The starting design is an 80-residue helical minibinder that lays its second and third helices against a type II toxin-antitoxin system toxin of the RelE/ParE family, from Methylotenera sp. All structures and binding effects described here are computed estimates, and none has been tested by experiment.

Target sequence: MYTFIELPIFTRYAADYFGDDALAELQASIAKNPNQGDVIRGTNGVRKLRWSRAGMGKRGGVRVIYFVQDSLGRIWLLTVYAKSSQENIAVSTLNQLKEVAENANII

Starting binder sequence: QRLRGAEASFGGSREGQQIKIRLLMFIARIKAALNPRQKEKVLRILEGYKKDFQRASPEEKRRMVERIKAELREVKEEDQ

In the binder, Phe10 reaches from a loop to the target's Ile5, Arg74, Trp76 and Ala104. Helix 2 spans the target's N-terminal segment and C-terminal helix, while helix 3 meets the end of the target chain at Asn105, Ile106 and Ile107. Each round alters the best design so far, called the parent sequence, and is judged against it.

Round 1 makes the substitutions Q18Y+Q54V. The binder's Gln18, in helix 2, hydrogen-bonds to the backbone of target Glu6, and Gln54, in helix 3, only grazes target Ile107. Predicted affinity decreases. Tyr18 finds no lasting partner, Val54 stays marginal, and the binder shifts, with helix 2 gaining contacts to target Glu99 and Asn103 while its Leu23 and Leu24 leave Ile107. The lost hydrogen bond may have helped hold the helix in register.

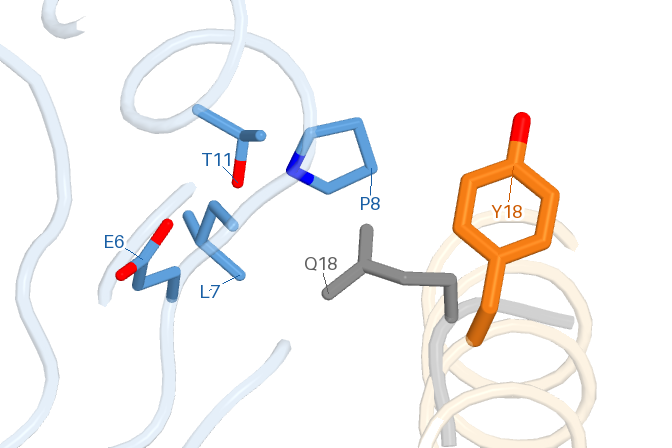
Q18Y is shown with the old side chain in gray, the new one in orange, and target Glu6, Leu7, Pro8 and Thr11 in blue. Here and below, any dashes link polar atoms that lie close in one sampled model; the text counts only contacts that most of the models share.

Round 2 tries L3M+F53S. Binder Leu3, in helix 1, has no steady contact with the target, whereas Phe53, in helix 3, rests against target Ile107. The pair is predicted to destabilize the complex severely, and no reliable bound arrangement emerges. The likelier cause is the serine, which is too small and polar to cover an isoleucine as a phenyl ring does.

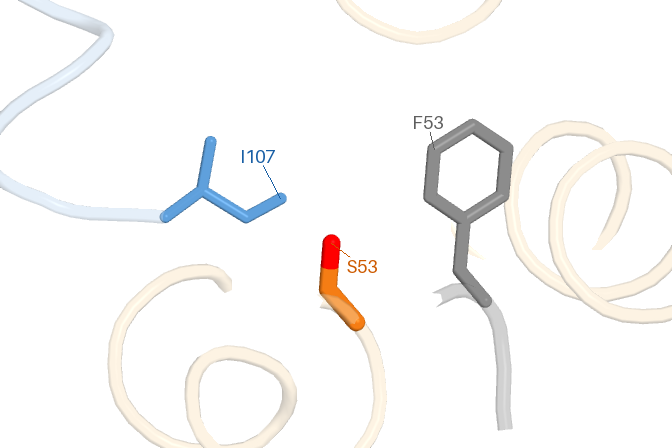
F53S is shown beside target Ile107.

Round 3 changes neighbors in helix 2 with K20V+I21V. Lys20 hydrogen-bonds to the backbone of target Ala104 and Ile107 and also lies against Ile107; Ile21 touches target Ile5, Leu7 and Pro8. Predicted affinity decreases sharply, and the binder cannot be placed with confidence. Valine has neither lysine's reach nor its amino group, a plausible explanation, although this round cannot separate the two substitutions.

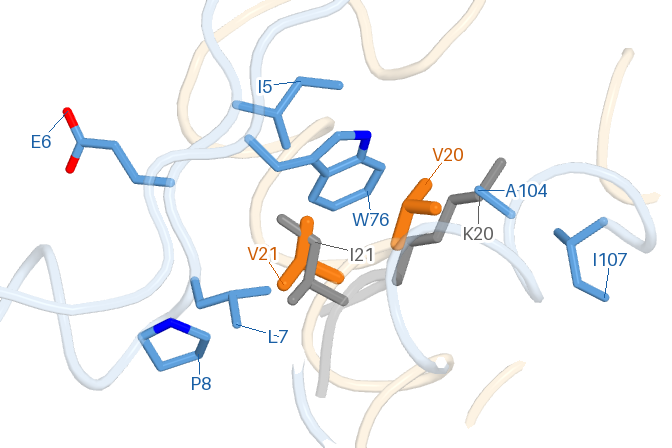
K20V+I21V is shown among target residues including Ile5, Leu7, Pro8, Ala104 and Ile107.

In round 4, L23I alters a helix 2 leucine that leans on target Ile107. Predicted affinity is essentially unchanged, so the starting design remains the parent sequence. Ile23 only brushes Ile107, which suggests that close packing from this position contributes little.

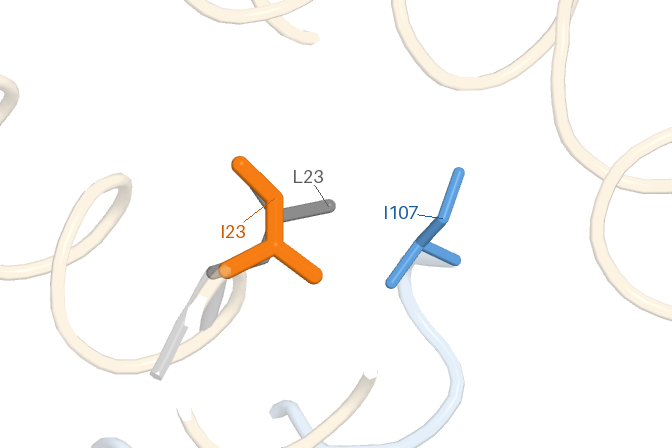
L23I appears next to target Ile107.

Round 5 combines Q1N+I21V. Gln1, at the binder's N-terminus, has no regular target partner, and Ile21 sits against target Ile5, Leu7 and Pro8. The combination is predicted to stabilize the complex and becomes the parent sequence. Asn1 also makes no steady contact, Val21 keeps only Leu7, and binder Lys20 loses its hydrogen bond to Ala104 while retaining the one to Ile107. Fewer contacts do not readily explain a gain, though the smaller valine may fit more comfortably. Its acceptance here points to K20V as the problem in round 3.

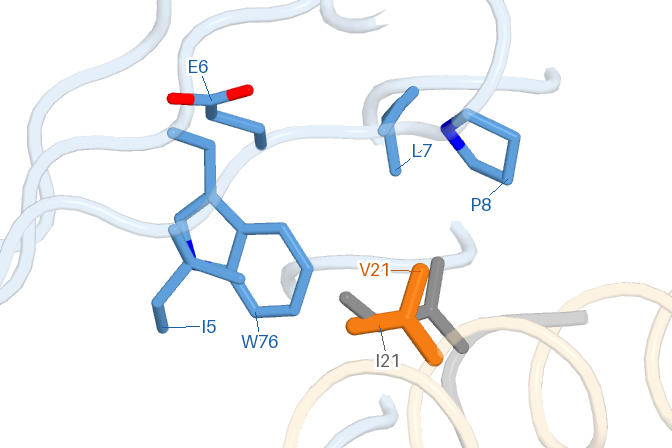
I21V is shown with target Ile5, Glu6, Leu7, Pro8 and Trp76.

Round 6 tests L3N, at the helix 1 position that lacks a steady target contact. The predicted stability of the complex stays about level, and the substitution is not kept. Asn3 does not engage the target either, so the change in polarity probably matters little to the interface.

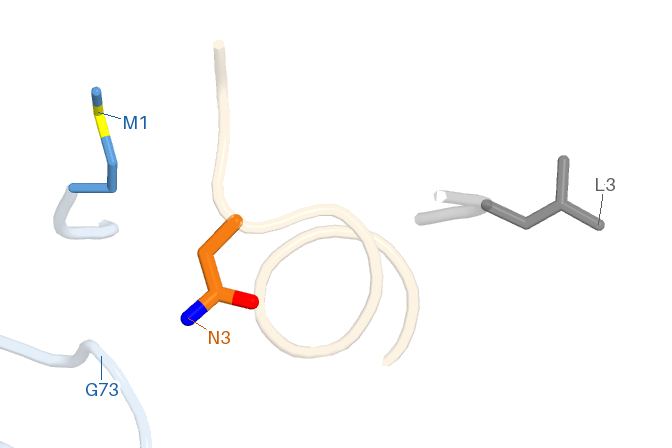
L3N is shown near target Met1 and Gly73, with the old binder laid onto the new pose.

Round 7 introduces K20M alone. In the parent sequence, Lys20 lies along target Ile107 and hydrogen-bonds to its backbone. A large decrease in predicted affinity follows, with no dependable binding pose. Methionine offers a similarly long, flexible chain but no charged hydrogen-bond donor, so the lysine's amino group appears to be the important part.

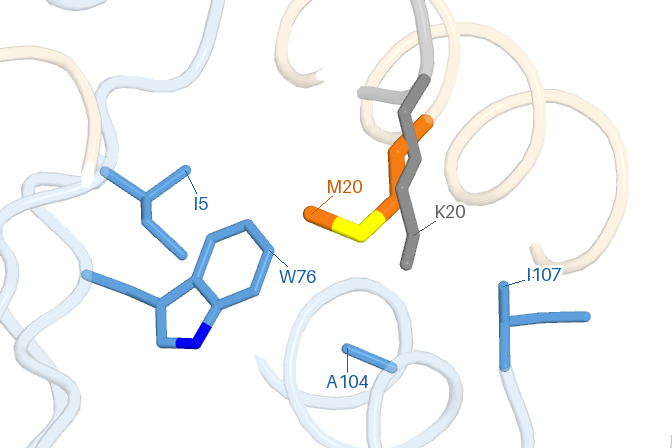
K20M is shown with target Ile5, Trp76, Ala104 and Ile107.

Round 8 applies V21E+L43R. Binder Val21 touches target Leu7, and Leu43, in helix 3, touches target Ile106. Together they are predicted to destabilize the complex. The binder repositions: Glu21 meets target Pro8 and Ile9 and hydrogen-bonds to the Ile9 backbone, Arg43 holds no contact, and binder Phe10 moves off Ile5 to reach Leu7, Pro8 and Val100. Placing charges at two nonpolar contacts probably costs more than the new hydrogen bond returns.

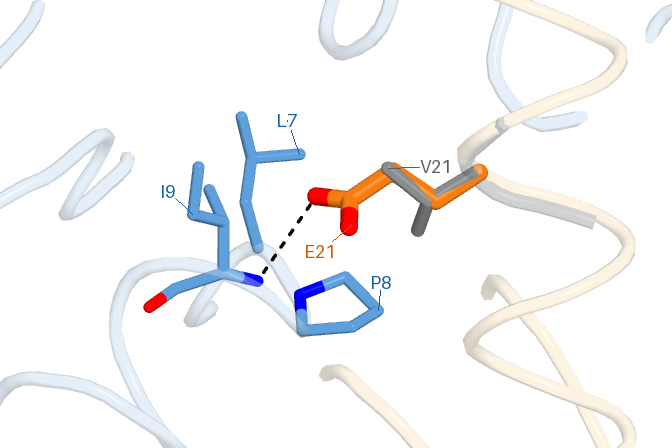
V21E is shown with target Leu7, Pro8 and Ile9, with the old binder superimposed on the new pose.

In round 9, L24A replaces a helix 2 leucine that contacts target Ala104 and Ile107. Predicted affinity decreases steeply. Ala24 lies against Val100, Asn103 and Ala104 but no longer reaches Ile107, and binder Val21 trades target Leu7 for Trp76. Although helix 2 picks up contacts with Glu99 and Asn103, these apparently cannot replace the nonpolar surface that leucine buries.

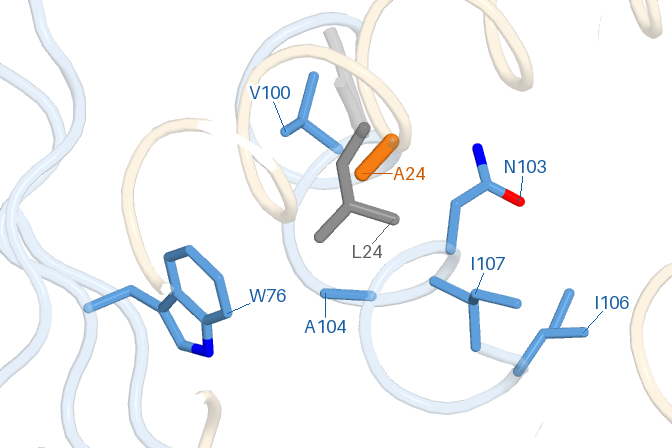
L24A is shown among target residues including Val100, Asn103, Ala104 and Ile107.

Round 10 pairs F10I+K20R. In the parent sequence, the loop residue Phe10 nestles against target Ile5 and Trp76, and Lys20 holds target Ile107. The model predicts a strongly destabilized complex. Ile10 loses steady contact with the target. Arg20 hydrogen-bonds to the backbone of both Ala104 and Ile107, but packs against Ala104 instead of Ile107 and brings its positive charge near target Arg74. The missing aromatic ring, charge repulsion or both could be responsible.

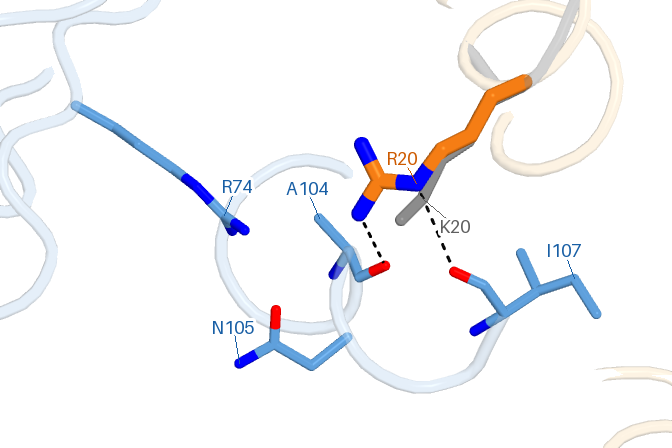
K20R is shown with target Arg74, Ala104, Asn105 and Ile107.

Round 11 makes A28H, farther along helix 2, where alanine only just reaches target Val100. Predicted affinity increases, and His28 joins Asn1 and Val21 in the parent sequence. The histidine lies against both Glu99 and Val100 on the target's C-terminal helix. Its ring probably fills space that alanine leaves open, and is polar enough to suit a neighboring glutamate.

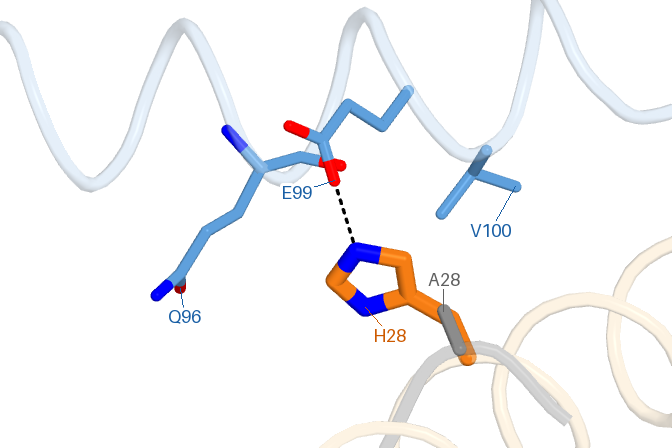
A28H appears with target Gln96, Glu99 and Val100.

Round 12 turns to helix 3 with L46I, where leucine contacts target Ile106. The predicted effect is neutral, and the parent sequence stands. Ile46 touches both Ile106 and Ile107, and binder Lys50 gains a contact with Ile106. These additions may simply redistribute packing around a surface that is already covered.

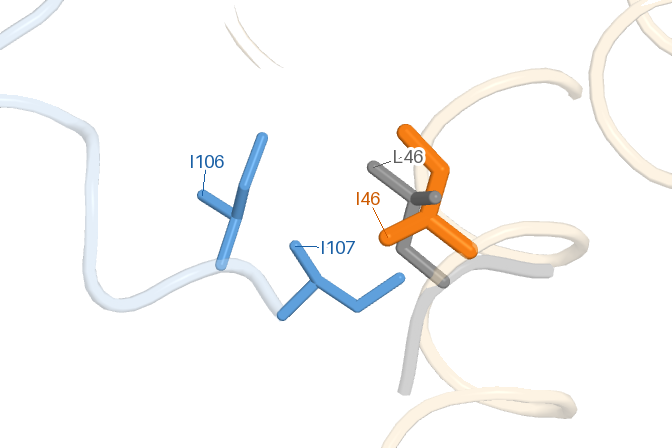
L46I is shown beside target Ile106 and Ile107.

Round 13 tries K20M+H28L, replacing the lysine bonded to target Ile107 and the histidine resting on target Glu99 and Val100. Predicted affinity decreases greatly, and the model settles on no trustworthy placement. Because K20M alone behaves this way, it could account for the whole loss, leaving the effect of Leu28 unknown.

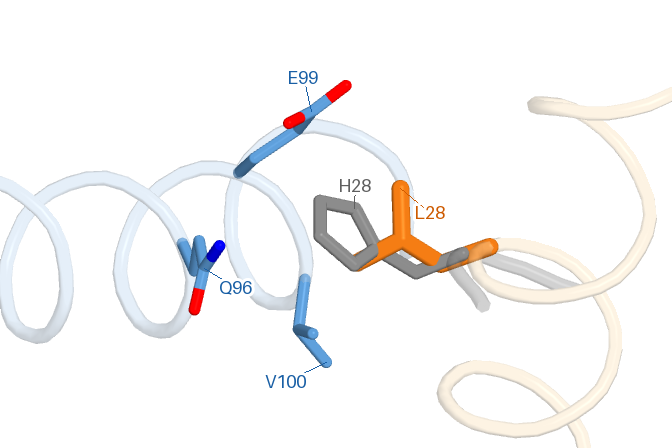
H28L is shown with target Gln96, Glu99 and Val100.

In round 14, K20P exchanges the same lysine, with its packing and hydrogen bond at target Ile107, for proline. This is predicted to destabilize the complex heavily, and the bound geometry becomes uncertain. Proline cannot donate the hydrogen bond and may also distort helix 2.

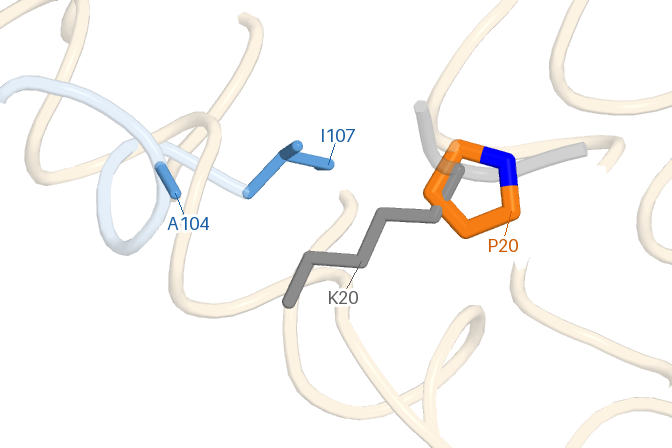
K20P is shown near target Ala104 and Ile107, with the variant laid onto the earlier design's pose.

Round 15 tests L46F at the helix 3 contact with target Ile106. Here predicted affinity decreases. Phe46 still touches Ile106, so the contacts offer no clear explanation; a broad, rigid ring may fit less easily than an aliphatic side chain.

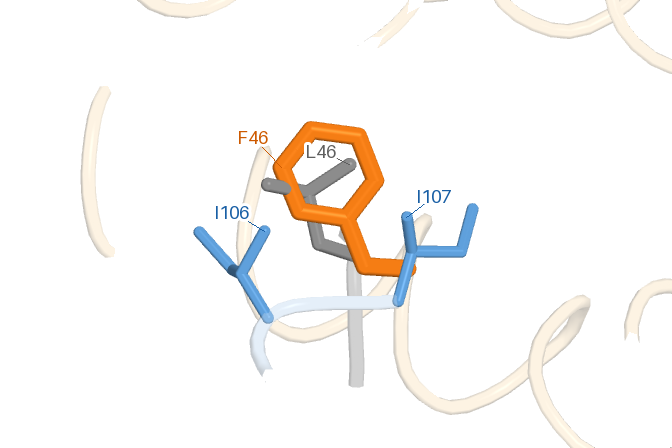
L46F appears next to target Ile106 and Ile107.

Round 16 introduces K20H+V21L. Binder Lys20 engages target Ile107, and Val21 touches target Leu7 and Pro8 in the current parent sequence. The result is a large predicted destabilization, without a credible docked structure. Histidine is shorter than lysine and mostly uncharged, so it probably fails to reproduce the hold on Ile107, though the larger Leu21 may contribute too.

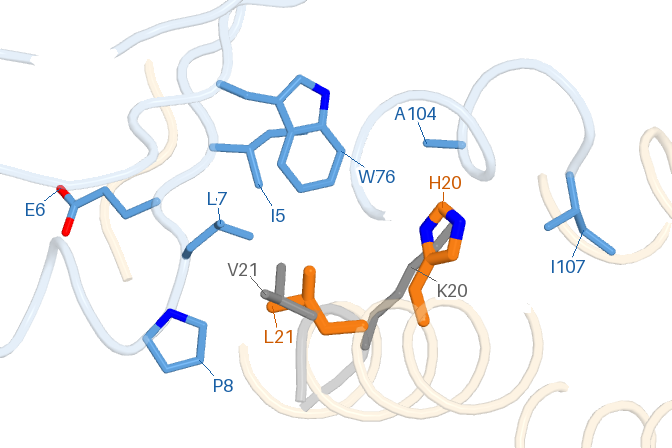
K20H+V21L is shown among target residues including Leu7, Pro8, Ala104 and Ile107.

Round 17 makes L46V, shortening the binder side chain that meets target Ile106. Predicted affinity holds roughly steady, and leucine is retained. Val46 touches Ile106 and Ile107; binder Leu24 and Ile27 gain contact with Ile106 as Leu43 loses it, and binder Arg22 reaches target Pro8. The surrounding residues seem able to compensate for the smaller side chain.

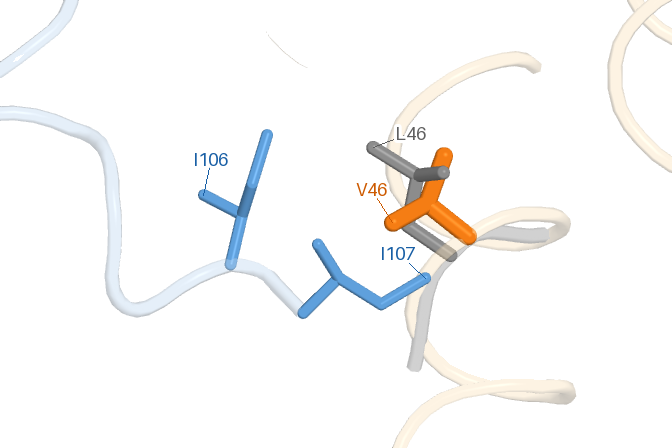
L46V is shown with target Ile106 and Ile107.

The best design overall is the one from round 11, carrying Q1N+I21V+A28H. Its predicted affinity is far higher than that of the starting design, and its interface is modeled with confidence.

Final binder sequence: NRLRGAEASFGGSREGQQIKVRLLMFIHRIKAALNPRQKEKVLRILEGYKKDFQRASPEEKRRMVERIKAELREVKEEDQ

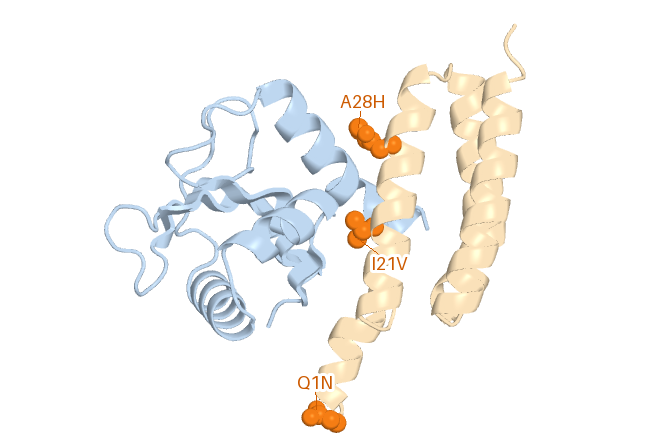
The whole final complex is shown with the target in pale blue, the binder in pale orange, and the side chains that differ from the start as orange spheres.

Against this target, the predictions favor a binder that encloses the C-terminal Ile106 and Ile107 in nonpolar side chains while offering hydrogen bonds to the nearby backbone. Binder Lys20 is the clearest preference, since every variant that replaces it suffers a large predicted loss. Leu24 needs more bulk than alanine provides. The aromatic rings of Phe53, on target Ile107, and Phe10, on target Ile5 and Trp76, also look worth keeping, although both were changed only in pairs. Binder Met25 on target Val100, and Lys50 at Asn105 and Ile107, belong to the modeled interface but were never varied.

Elsewhere on the binder, the predictions favor a small nonpolar valine at position 21 facing target Leu7 and Pro8, a gain seen together with Q1N, and histidine at position 28 against target Glu99 and Val100. Position 46 accepts leucine, isoleucine or valine, while position 23 tolerates isoleucine and position 3 asparagine. The predictions argue against phenylalanine at position 46 and, on the evidence of paired substitutions, against charged residues at positions 21 and 43 or tyrosine in place of Gln18.